# Shaping a minibinder against LptE

The target is the LPS-assembly lipoprotein LptE from Saccharospirillum. The site spans two of its helices and neighbouring strands and loops, mixing nonpolar and charged side chains.

Target sequence: MRINARIQQAVLVVLFAAALSGCGYQLKGQFRFAEGLSPLVWQANGHQDELYLITRNTFAVYGLELSERPADTLLAIHRVDDTRVELSEAEVLTLEVEWSLINAQGVAVIEHRRTRSETRLSLSPEIDEDEARLERQTFLRQRIALRLLDQLEAISSEALNRAPESP

Starting 86-residue minibinder: QSIEEKLEEFFEEHSGYSPTQNFRFASDFHQFLLQQVLELAEQGSAEAAQLRAYLRAFRRAFYDDDDVDAPIERQRQFFRDFFAQQ

All structures and binding outcomes here are computational estimates, and none has been measured. Substitutions always refer to the binder, and each candidate is compared with the parent sequence, the best design so far.

## The binder's helical face

Which better describes F23Y, in helix 2: a stronger binder than the parent sequence, or a weaker one?

Result: A weaker one, by prediction. Binder F23 rests against target E135, R136 and F139. Tyrosine adds only a hydroxyl, but the candidate cannot be placed reliably, so contacts offer no explanation.

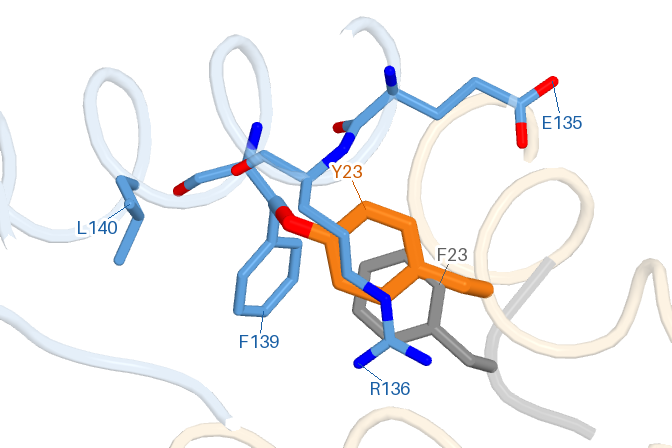
F23Y near target E135, R136 and F139, with the old side chain gray, the new one orange and target residues blue. These views use one predicted model apiece and draw its polar contacts as dashes; a bond that most other predictions lack is treated as absent in the text.

Is L38I+R56L predicted to bind more strongly?

Result: No, it appears comparable. In helix 2, position 38 trades target A60 and V61 for N57. In helix 3, R56 loses its contact with target F31 and salt bridge to E153, and leucine only grazes Y62. Those contacts seem dispensable here.

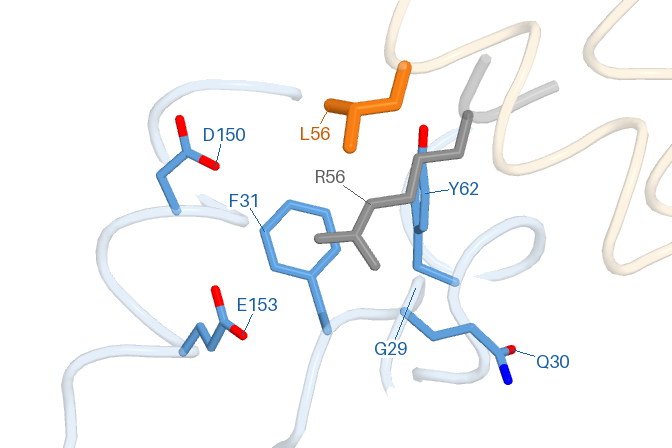
R56L near target F31, Y62 and E153.

If we introduce L55F+Y63K, both in helix 3, should we expect improvement?

Result: No, expect a decline. Binder L55 meets target Y62, while binder Y63 lies against target F139 and hydrogen-bonds to Q142. Added bulk or a charge replacing a ring could be responsible, but the candidate's placement is uncertain.

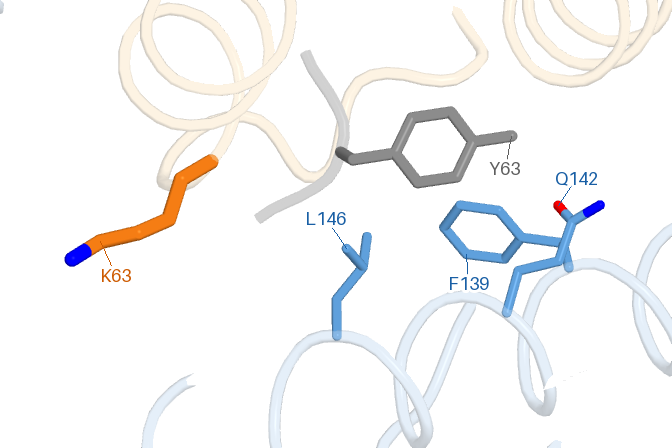
Y63K near target F139, Q142 and L146, with the candidate laid onto the earlier design's pose.

Should F23Y+R56I be considered a gain-of-binding candidate?

Result: No, predicted binding is neutral. Binder Y23 keeps target R136 and F139 but not E135. Isoleucine at 56 gives up the salt bridge and nestles against target G29, F31 and Y62, while binder L55 leaves Y62.

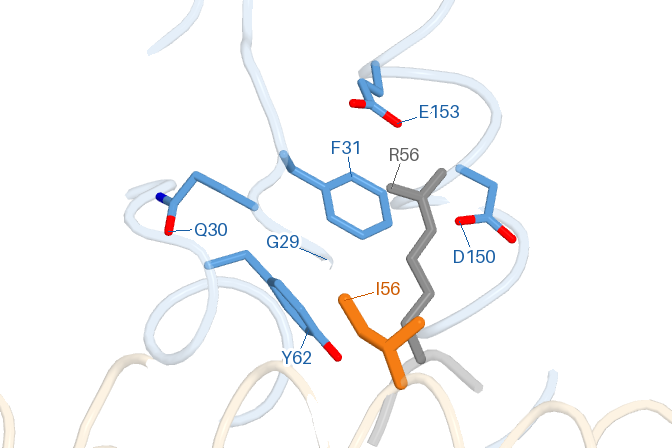
R56I near target G29, F31, Y62 and E153.

Which is modelled to bind more tightly, R60K+F82I or the parent sequence?

Result: The parent sequence. Neither binder R60, in helix 3, nor F82, in helix 4, touches the target consistently, and the candidate has no dependable placement. A disturbed binder fold is conceivable, but contacts leave this unexplained.

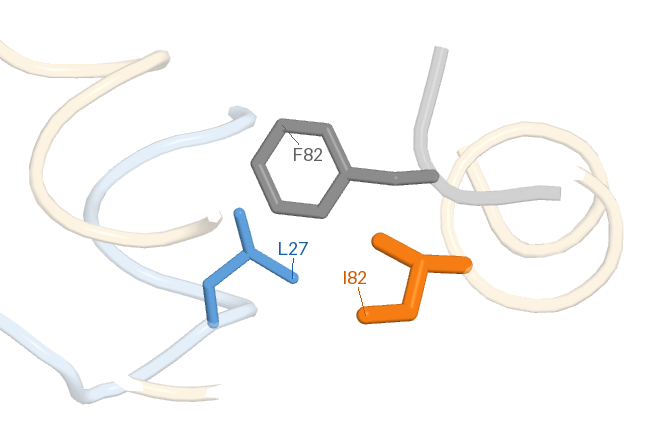
F82I shown with target L27.

Is F23N+R59G likely to hurt the interaction?

Result: No, predicted binding stays about the same. Binder N23 retains only target R136. In helix 3, glycine at 59 loses the salt bridge to target D150 and most contact with L146. Binder R56 now pairs with D150, perhaps compensating.

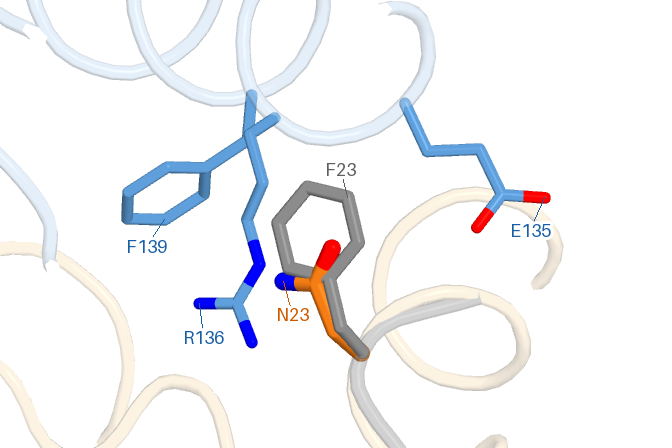
F23N near target E135, R136 and F139, with the old binder laid onto the new pose.

## Helix 3 and its neighbour

Is R59S+Y63F better described as a stronger or a weaker binder?

Result: A far stronger one, by prediction, and it becomes the parent sequence. Binder S59 still touches target L146, while binder R56 takes over the bridge to D150 and D64 gains one to R147. Binder F63 loses the hydrogen bond to target Q142, keeps F139 and makes a backbone hydrogen bond with R143. A purely nonpolar ring may suit this patch, though neither substitution is tested alone.

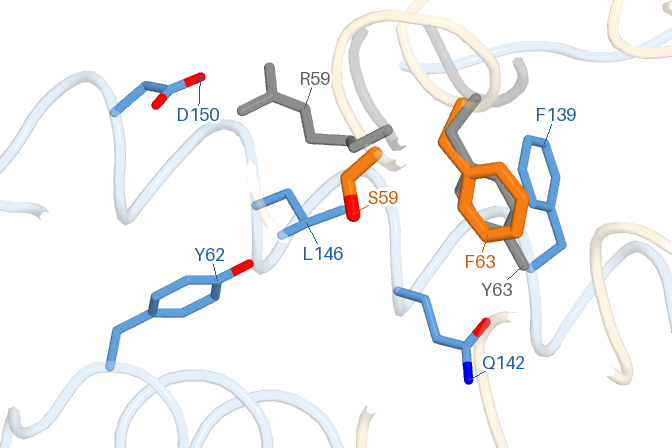
R59S+Y63F near target F139, Q142, L146 and D150.

Is Q31L+L34A, in helix 2, predicted to bind more strongly?

Result: No, it appears comparable. Binder position 31 loses its faint contact with target Q142, and alanine at 34 scarcely reaches target V61, which leucine covered. Neither contact seems essential.

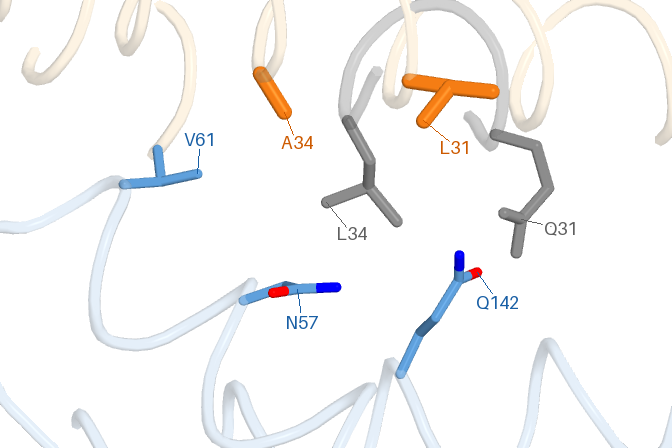
Q31L+L34A near target N57, V61 and Q142.

Should we expect A49T+R52N, in helix 3, to improve the binder?

Result: No, expect a steep decline. Binder A49 only brushes target Q30, but R52 hydrogen-bonds to the backbone of target V61 and leans on Y62. Asparagine may be too short for that role, although threonine could contribute and the candidate's placement is unreliable.

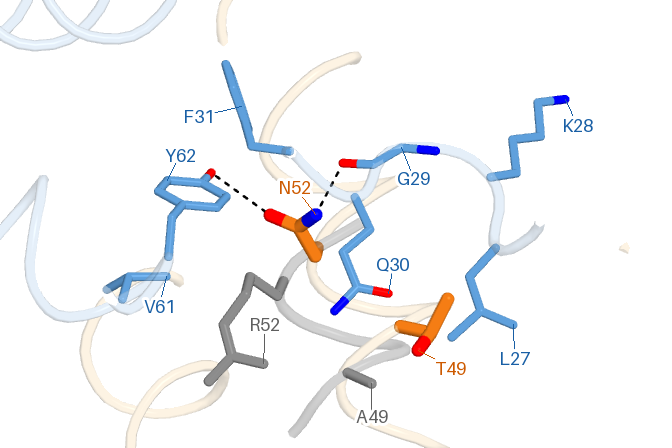
A49T+R52N near target Q30, V61 and Y62.

Does F23Y gain binding in the present parent sequence?

Result: Yes, the predicted gain is large, and it is carried forward. Binder Y23 lies against target R136 and F139, releasing E135. Binder S27 gains hydrogen bonds to target Q142, which F63 now also touches, while the bridges from binder R60 and D64 disappear. The same substitution fared worse in the starting design, so its benefit apparently depends on R59S+Y63F, perhaps through better seating around Q142.

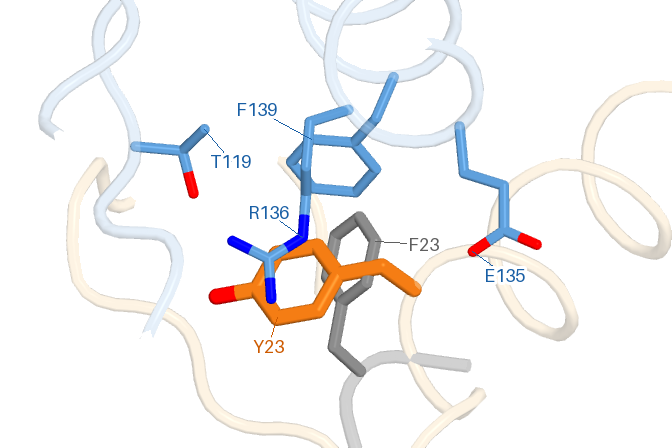
F23Y near target E135, R136 and F139.

## The loop and the aromatic patch

Which is modelled to bind more tightly, D66K or the parent sequence?

Result: The parent sequence, by far. Binder D66, in the loop after helix 3, bridges target R143 and R147 despite sitting near the like-charged E118. Lysine only skims R143. Reversing the charge beside two arginines probably turns attraction into repulsion.

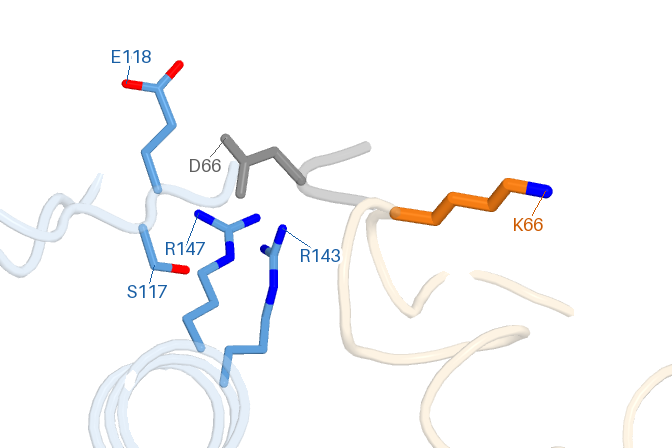
D66K near target E118, R143 and R147.

Is Q31L+F63E likely to hurt the interaction?

Result: Yes, the predicted loss is large. Binder position 31 still just brushes target Q142. Glutamate at 63 keeps the backbone hydrogen bond with target R143 but loses the ring's contacts with F139, Q142 and L146. The binder shifts, and its R24 no longer bridges target E135. Since Q31L was tolerated in another pair, F63E is the likelier cause.

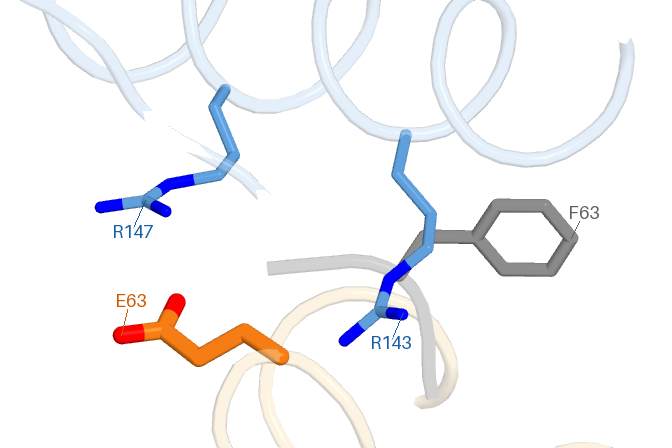
F63E near target R143 and R147, with the old binder laid onto the new pose.

Is Y23N+H30I, in helix 2, a stronger or a weaker binder?

Result: Much weaker, by prediction. Binder N23 still reaches target R136 and F139, and I30 presses on target Q142, which histidine only grazed. Binder S27 loses its backbone hydrogen bond with Q142. Asparagine at 23 was tolerated in an earlier pair, so the blame cannot be assigned.

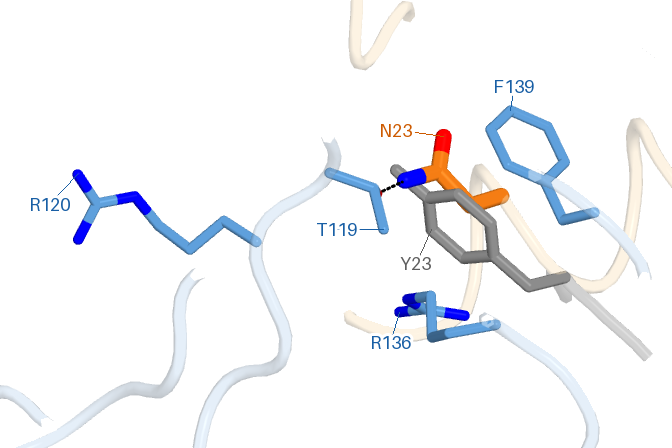
Y23N near target R136 and F139.

## Along helix 2

Is V37A+L38I predicted to bind more strongly?

Result: No, it appears far weaker. Both binder positions still touch target V61, but 38 loses A60, and binder R52 loses its hydrogen bond to the V61 backbone. Smaller or differently branched side chains may loosen this nonpolar cluster, though L38I was tolerated earlier alongside R56L.

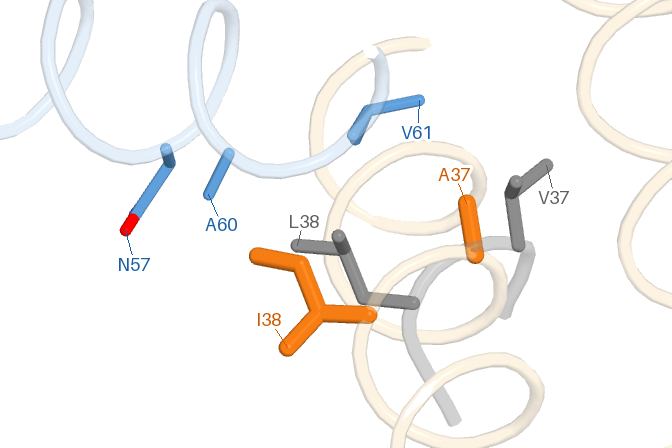
V37A+L38I near target N57, A60 and V61.

If we introduce S27Q, should we expect improvement?

Result: No, expect a large decline. Binder S27 hydrogen-bonds with target Q142 through both side chain and backbone. Glutamine instead reaches target F139 and the E135 backbone, and binder D66 loses its bridge to target R147. The longer side chain probably disrupts a close fit.

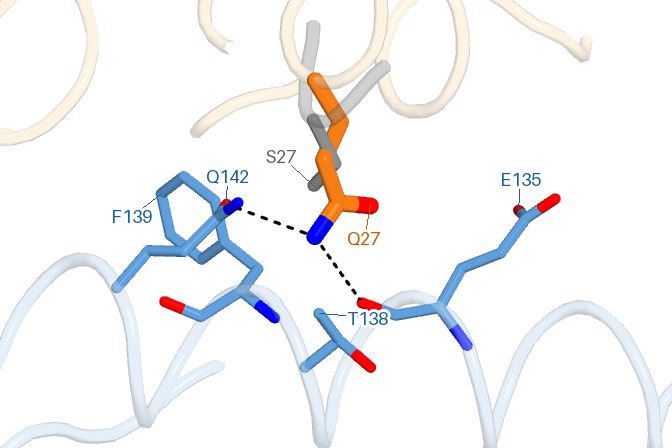
S27Q near target E135, F139 and Q142.

Should H30Y+V68A be considered a gain-of-binding candidate?

Result: Yes, it is predicted to gain binding, and it is kept. Where binder H30 grazed target Q142 and L146, tyrosine settles against both and hydrogen-bonds to T58. Binder L34 also reaches target N57, while loop position 68 loses a faint contact with target R143. The new contacts suggest tyrosine helps, but neither substitution is isolated.

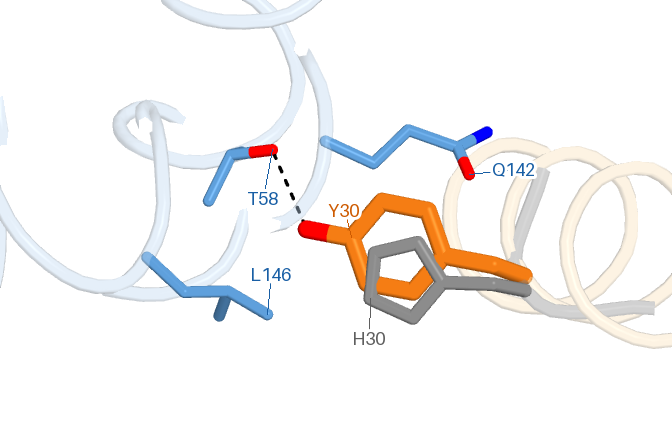
H30Y near target T58, Q142 and L146.

## What LptE wants from a binder

The best design carries F23Y, H30Y, R59S, Y63F and V68A. It is predicted to bind far more strongly than the start, with a confidently modelled interface.

Final sequence: QSIEEKLEEFFEEHSGYSPTQNYRFASDFYQFLLQQVLELAEQGSAEAAQLRAYLRAFSRAFFDDDDADAPIERQRQFFRDFFAQQ

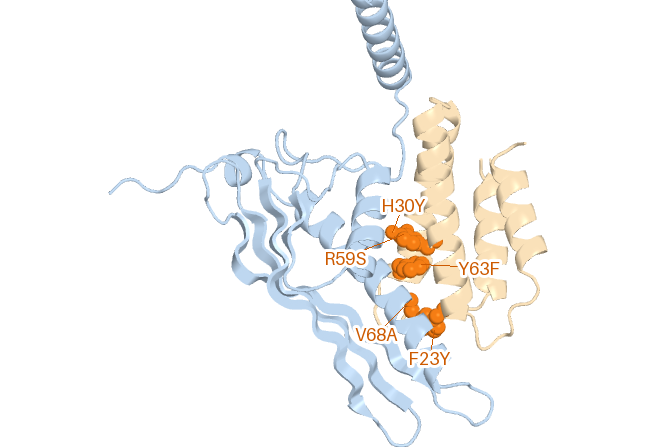
The final complex, with the target pale blue, the binder pale orange and side chains that differ from the start as orange spheres.

The predictions favor aromatic rings along the target helix bearing F139, Q142 and L146: binder F63, Y30 and, once S59 and F63 are present, Y23. They favor small, polar S27 facing target Q142 and acidic D66 facing target R143 and R147. Around target V61 and Y62, they favor keeping the binder's nonpolar V37 and L38 and long R52, though this evidence comes from paired substitutions. Binder positions 31, 34 and 56 appear more forgiving.

They disfavor a positive charge at binder position 66, glutamine at 27 and, judging from pairs, either charge at 63.